# Shaping a minibinder against ribosomal protein eL31

A phenylalanine on a helix, with basic and aliphatic side chains around it, marked the binding site on large ribosomal subunit protein eL31 from Nitrososphaerota. The binder was a three-helix protein of 92 residues. All structures and binding effects here were model predictions, and experiments might disagree.

Target sequence: MSQLRKEVTLNLREAYEAPKLRRAKRALNIIREKAARIAKTERVKISEELARFIFSRSIERPPRKVTVVVEKDEEGEAIVSLGGEVAAEQGADQ

Starting binder: SEAEREYRRGMREANNLYRYSYRNLQKDPDDEDLQVMLEVAKAMRAEALAARAGDPEEKRKAGKKVGRLLRRLVRLVEEDERAEREAKKKQQ

Predicted starting complex, target first:
Amino acid sequence: MSQLRKEVTLNLREAYEAPKLRRAKRALNIIREKAARIAKTERVKISEELARFIFSRSIERPPRKVTVVVEKDEEGEAIVSLGGEVAAEQGADQ
Amino acid sequence: SEAEREYRRGMREANNLYRYSYRNLQKDPDDEDLQVMLEVAKAMRAEALAARAGDPEEKRKAGKKVGRLLRRLVRLVEEDERAEREAKKKQQ
């Protein structure tokens, strides 16, 4: 019960309701919030890799979907990291 | 080439973040989020340039700086959202 590892694709389209400057920040908070529900904890860390991915798009154009891995350790802290081929999906679009 | 394509992508992303941070800092010079975003963009530029120059030590240093700044940015964004949630809870 103490360990959890799930790979899930999160819908980030809600971020586009925010002004362009806030979209990347909004996307990050959506990821945190949804991961918290999945892991049933408020203690959620975003990996550097995931944060870089979100902000490496323009601050105006976060990805509309992101596949992540949500892991929860025995101490109850959740860590969210990049999963799957999210970058490869976007690479063909140029 | 693959290396050149990766460099161009990295620079494009860094420059996008740089432009928005810089422009908005003209309006709100004391905004900490924007200050950190600008520093992230600078570090990303340095990382991309070092990679293109074939300087793995400088690339590694710049990458570590990007990581530190991103962690700070994530923390700032979380604190702002938490403060907003707490303010709303006290609204009645």

At the start, binder Met37 and Leu73 rested on that phenylalanine, Phe55, while binder carboxylates paired with target Lys25, Arg32 and Arg52. Each candidate was made from, and compared with, the best design so far, called the working design.

## Around target Ile59 and Asn29

In the Y20R and M37E candidate, predicted binding was far weaker than in the starting design. Binder Tyr20, on helix 1, had lain against target Ile59 and Glu60, and Met37, on helix 2, against Phe55 and Ile59. The variant could not be placed reliably on the target. Charges probably suited this largely nonpolar patch poorly, though neither replacement could be blamed alone.

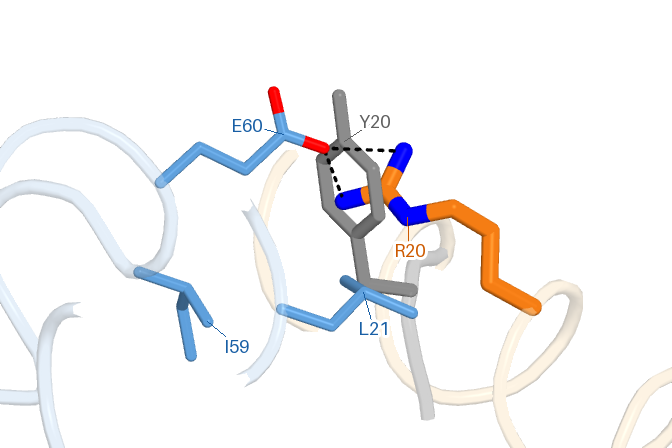
Y20R near target Leu21, Ile59 and Glu60, with the old side chain gray, the new one orange and target residues blue. In every panel, a dashed line is a polar contact in that particular model; the text counts only contacts that most of the models share.

The N16S and E81Q candidate showed essentially unchanged binding in the model. Binder position 16, on helix 1, made no lasting contact either way. On helix 3, Gln81 stayed against target Asn29 but hydrogen-bonded to target Arg32 instead, perhaps an even trade. The pair was not kept.

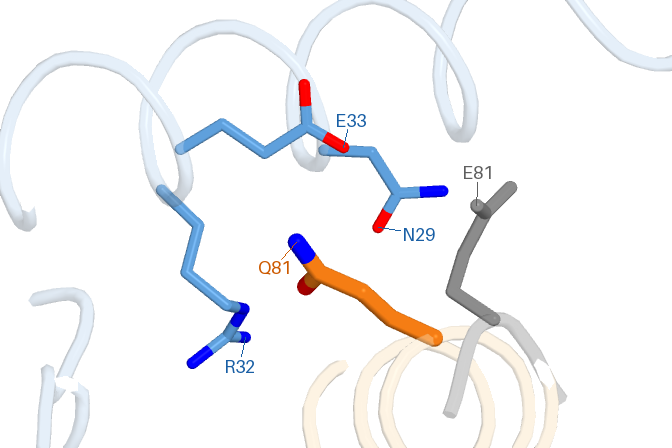
E81Q beside target Asn29, Arg32 and Glu33.

For predicted binding, Y20N with E47N was harmful. The smaller binder Asn20 still touched target Ile59 but no longer Glu60, and Asn47, on helix 2, lost the salt bridge to target Arg52. Binder Leu17 came to rest on Ile59, apparently without making up the difference.

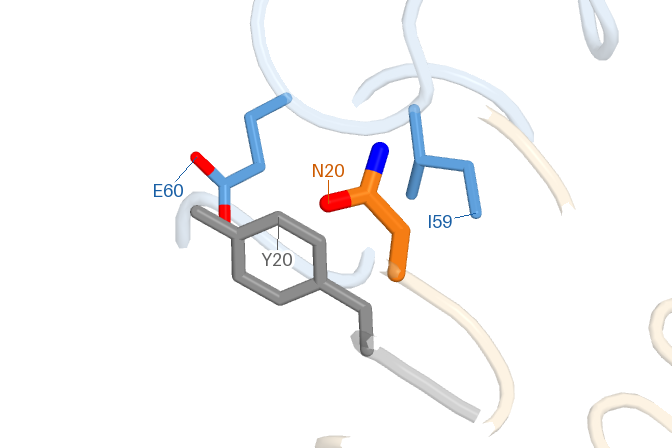
Y20N beside target Ile59 and Glu60.

## Along the target helix from Glu48 to Arg57

With E13Q and E47K, the prediction was weakened binding. Binder Glu13, on helix 1, had leaned on target Ser56, which Gln13 only grazed, and binder Met44 lost its hold there too. Lys47 put a positive charge beside target Arg52 in place of a salt bridge. Both candidates lacking Glu47 had thus lost ground, suggesting that an acid belonged there.

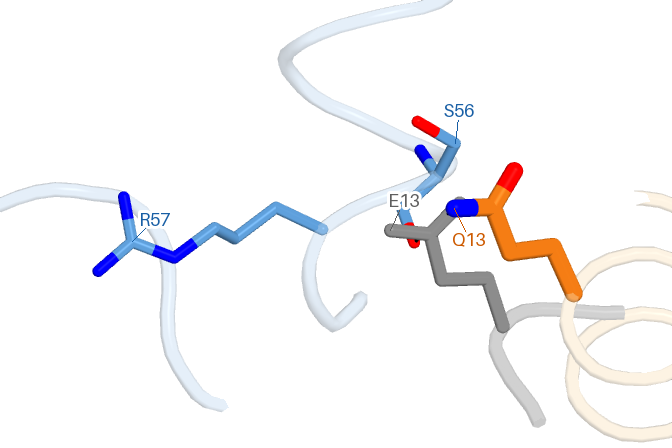
E13Q near target Ser56 and Arg57.

In the G67K and V74Y candidate, modelled binding was far weaker than in the working design. On binder helix 3, Gly67 had skimmed target Glu48, and Val74 had nestled against target Leu28 and Ile46. No dependable binding arrangement emerged. Both replacements added bulk, so crowding was a plausible cause.

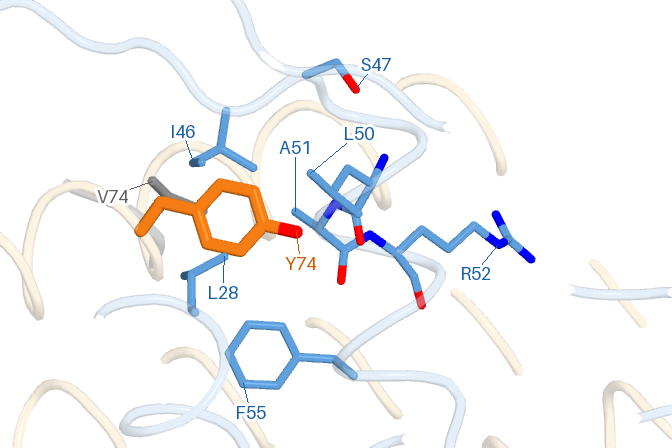
V74Y, overlaid on the earlier design's pose, among target Leu28, Ile46, Ala51, Arg52 and Phe55.

The L73K candidate showed reduced predicted binding. Binder Lys73, on helix 3, still reached target Phe55, but neighbouring Val74 slipped off target Leu28. A new salt bridge from binder Asp80 to target Lys25 did not compensate. Lysine can pack through its hydrocarbon stem, but its charged tip was probably costly in this nonpolar setting.

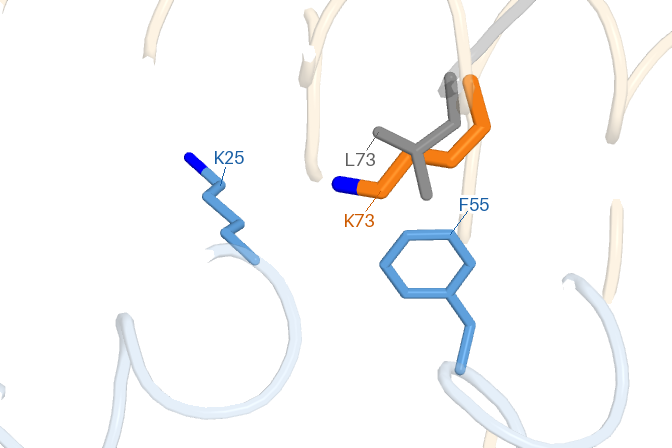
L73K beside target Lys25 and Phe55.

For computed binding, N16E was of little consequence. Binder Glu16 brushed target Ser56 and Arg57, where asparagine had made no stable contact, and binder Arg23 paired with target Glu60. These additions brought no clear benefit, and the starting sequence remained the working design.

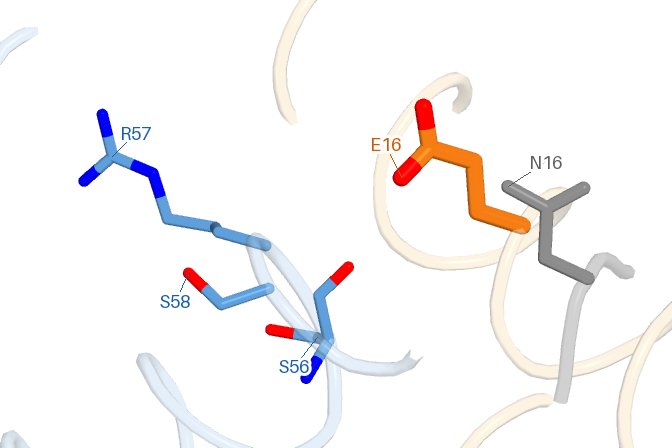
N16E near target Ser56, Arg57 and Ser58.

## Target Leu21 and Lys25, and the binder's first helix

With N24A and D33S, the prediction was improved binding, and this became the working design. Binder Ala24, on helix 1, kept the contact with target Leu21. On helix 2, Ser33 hydrogen-bonded to target Lys25, whose salt bridge passed from binder Asp33 to Asp80. A methyl group may have suited the leucine better than an amide, or the lysine may have preferred its new partners.

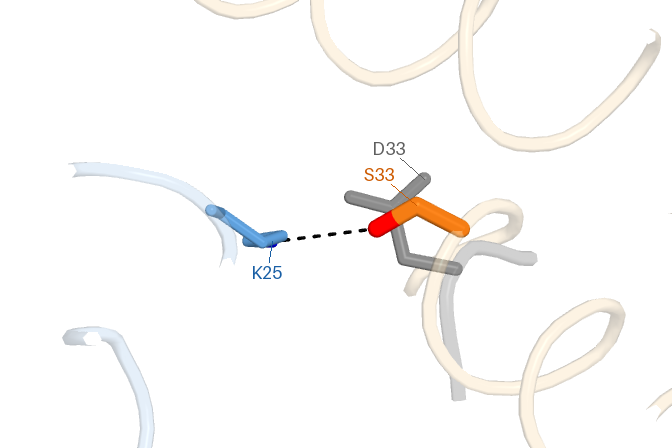
D33S beside target Lys25.

In the E6K candidate, predicted binding was about as strong as in the working design. Neither side chain at binder position 6, early in helix 1, engaged the target. The bridge from binder Asp80 to target Lys25 disappeared without evident cost, a caution against reading too much into any single contact. Glu6 was retained.

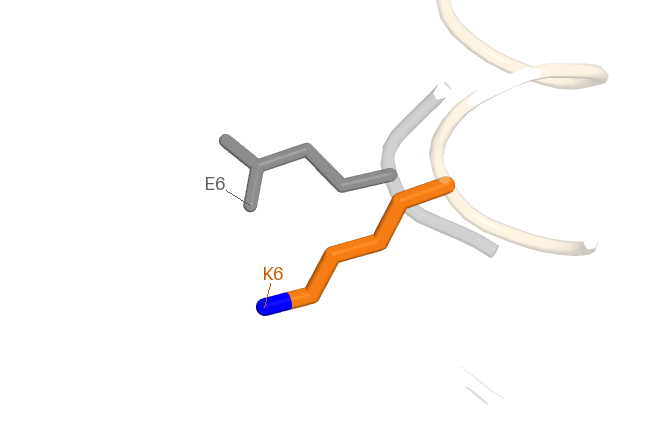
E6K, with no target residue near enough to draw.

## Facing target Phe55

The E13A and M37F candidate showed reduced binding in the model. Binder Glu13 had by now been lying against target Ser56 and Arg57, whereas Ala13 scarcely reached Ser56. Binder Phe37 kept target Phe55 and exchanged Lys25 for Ile59, which binder Leu17 also met. Lost reach at position 13 or a rigid ring in place of flexible methionine could have been responsible.

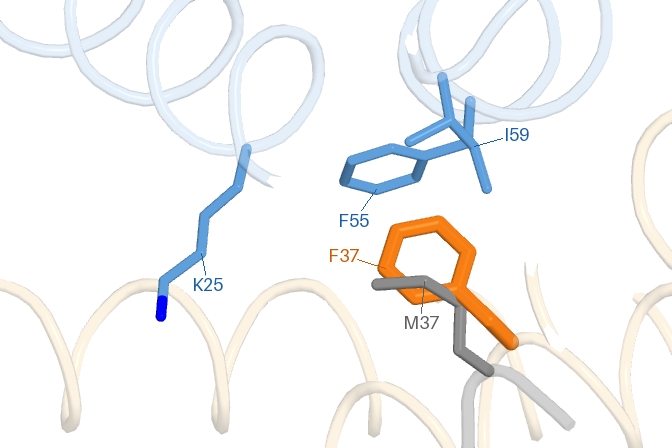
M37F among target Lys25, Phe55 and Ile59.

For predicted binding, L73M with D80S was detrimental. Binder Met73 still covered target Phe55, but Ser80, further along helix 3, gave up the bridge to target Lys25. Binder Tyr20 and Met44 lost target Glu60 and Ser56, respectively, and binder Arg85 approached the like-charged target Arg32. Such scattered changes suggested a shift in how the binder sat.

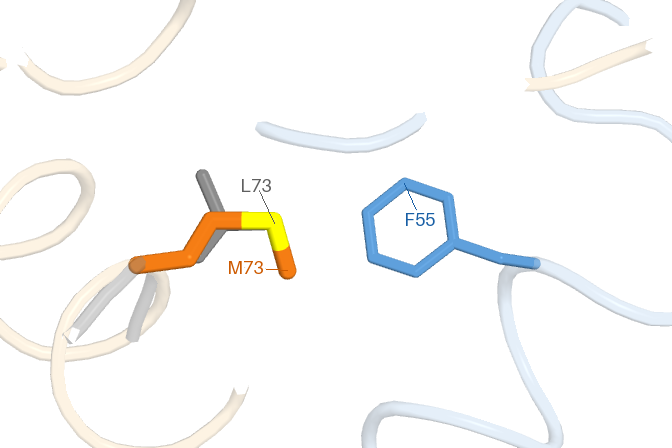
L73M against target Phe55.

## The charged end of binder helix 3

With D80E, the prediction was stronger binding, and the replacement was carried forward. Binder Asp80 had paired with target Lys25 alone, while Glu80 bridged to both Lys25 and Arg22. Binder Leu17 also settled on target Phe55. Since the charge was unchanged, the reach of one extra methylene group was the likely advantage.

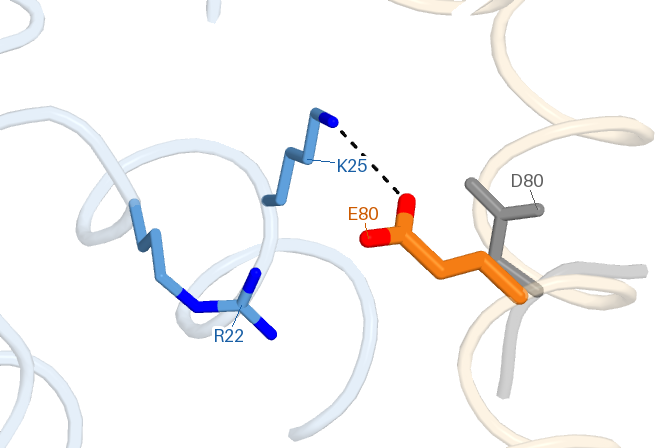
D80E with target Arg22 and Lys25.

In the E78Q and E81R candidate, computed binding was stronger than in the working design, and both replacements were kept. Binder Gln78 still lay against target Arg32, though without the salt bridge. Binder Glu81 had hydrogen-bonded to target Asn29 but sat near the like-charged target Glu33. Arg81 stayed against Asn29 and paired with Glu33. Turning repulsion into attraction plausibly outweighed the losses, which included binder Glu13's packing on target Ser56 and binder Glu84's bridge to target Arg22.

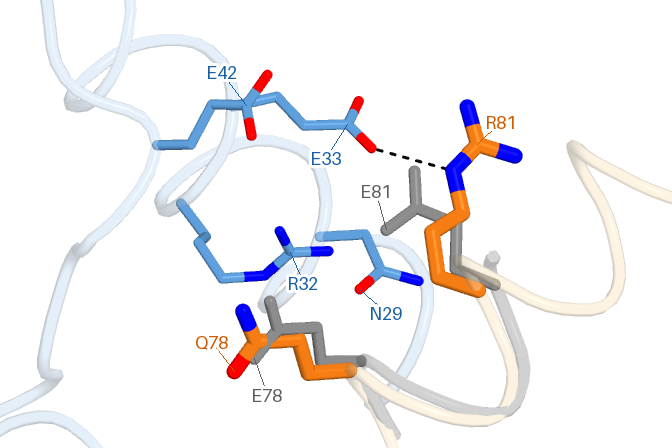
E81R and E78Q near target Asn29, Arg32, Glu33 and Glu42.

## The flanks at target Ser56 and Arg32

The E13M and L17I candidate showed reduced predicted binding. Both helix 1 positions had made only glancing contacts. Now binder Met13 pressed on target Ser56, and binder Ile17 on target Phe55, Ser56 and Ile59. This fuller packing did not explain the decline.

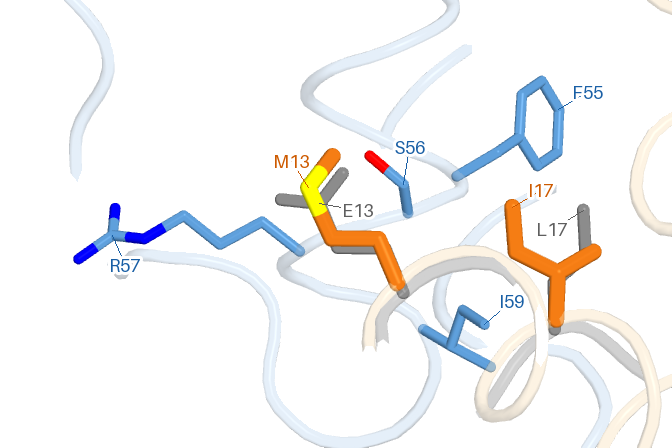
L17I and E13M beside target Phe55, Ser56, Arg57 and Ile59.

For modelled binding, L34K with Q78E was harmful. Binder Leu34, on helix 2, had rested on target Lys25, and Lys34 set a like charge beside it. Binder position 78 stayed against target Arg32. Repulsion between the lysines was the likelier problem, apparently outweighing new contacts from binder Glu13, Met37 and Arg71 to target Ser56, Ile59 and Glu48, respectively.

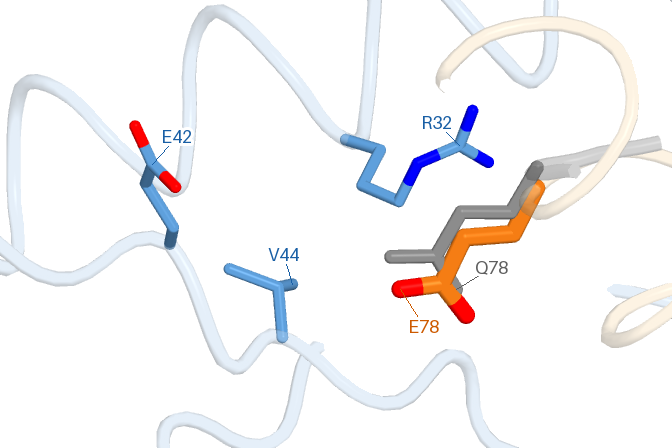
Q78E near target Arg32, Glu42 and Val44.

With E13R and Q78E, the prediction was improved binding, and both were adopted. Binder Arg13 lay along target Ser56 and Arg57, which glutamate had only grazed, despite sharing Arg57's charge. Binder Glu78 remained on target Arg32 without regaining its salt bridge. Binder Arg23 met target Leu21, and binder Val74 gained a backbone hydrogen bond to Arg32. Q78E had now appeared in both a loss and a gain, so its companion replacement seemed to make the difference, though its own effect remained unknown.

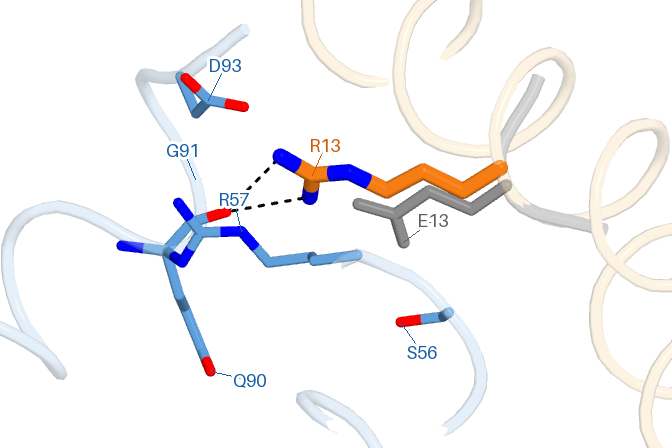
E13R near target Ser56, Arg57 and Asp93.

## The whole interface

This last candidate was the best overall, with a confidently modelled interface and far better predicted binding than the start. It carried E13R, N24A, D33S, D80E and E81R, while position 78 had returned to glutamate.

Final binder: SEAEREYRRGMRRANNLYRYSYRALQKDPDDESLQVMLEVAKAMRAEALAARAGDPEEKRKAGKKVGRLLRRLVRLVEEERRAEREAKKKQQ

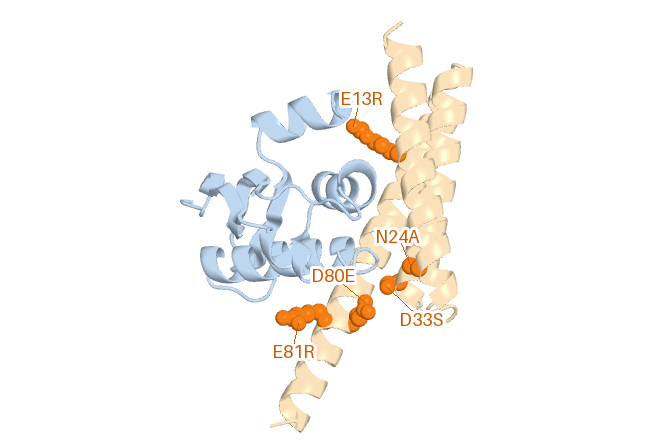
The final complex, with the target pale blue, the binder pale orange and side chains that differ from the start as orange spheres.

The predictions favored a nonpolar centre: binder Leu17, Met37, Leu70 and Leu73 around target Phe55, compact Val74 against target Leu28 and Ile46, and aromatic Tyr20 across target Leu21, Ile59 and Glu60.

Around that centre, they favored complementary charges with enough reach: an acid at binder position 47 for target Arg52, glutamate at 80 near target Lys25 and Arg22, and arginine at 81 for target Glu33. Small side chains at binder positions 24 and 33 and arginine at 13 also accompanied gains, although among the adopted replacements only D80E was tested alone.

The predictions went against candidates that put charges at the binder's packing positions 20, 34, 37 or 73, added bulk at 67 and 74, or removed the acids at 47 or 80. Extra contacts alone were no guarantee of better predicted binding.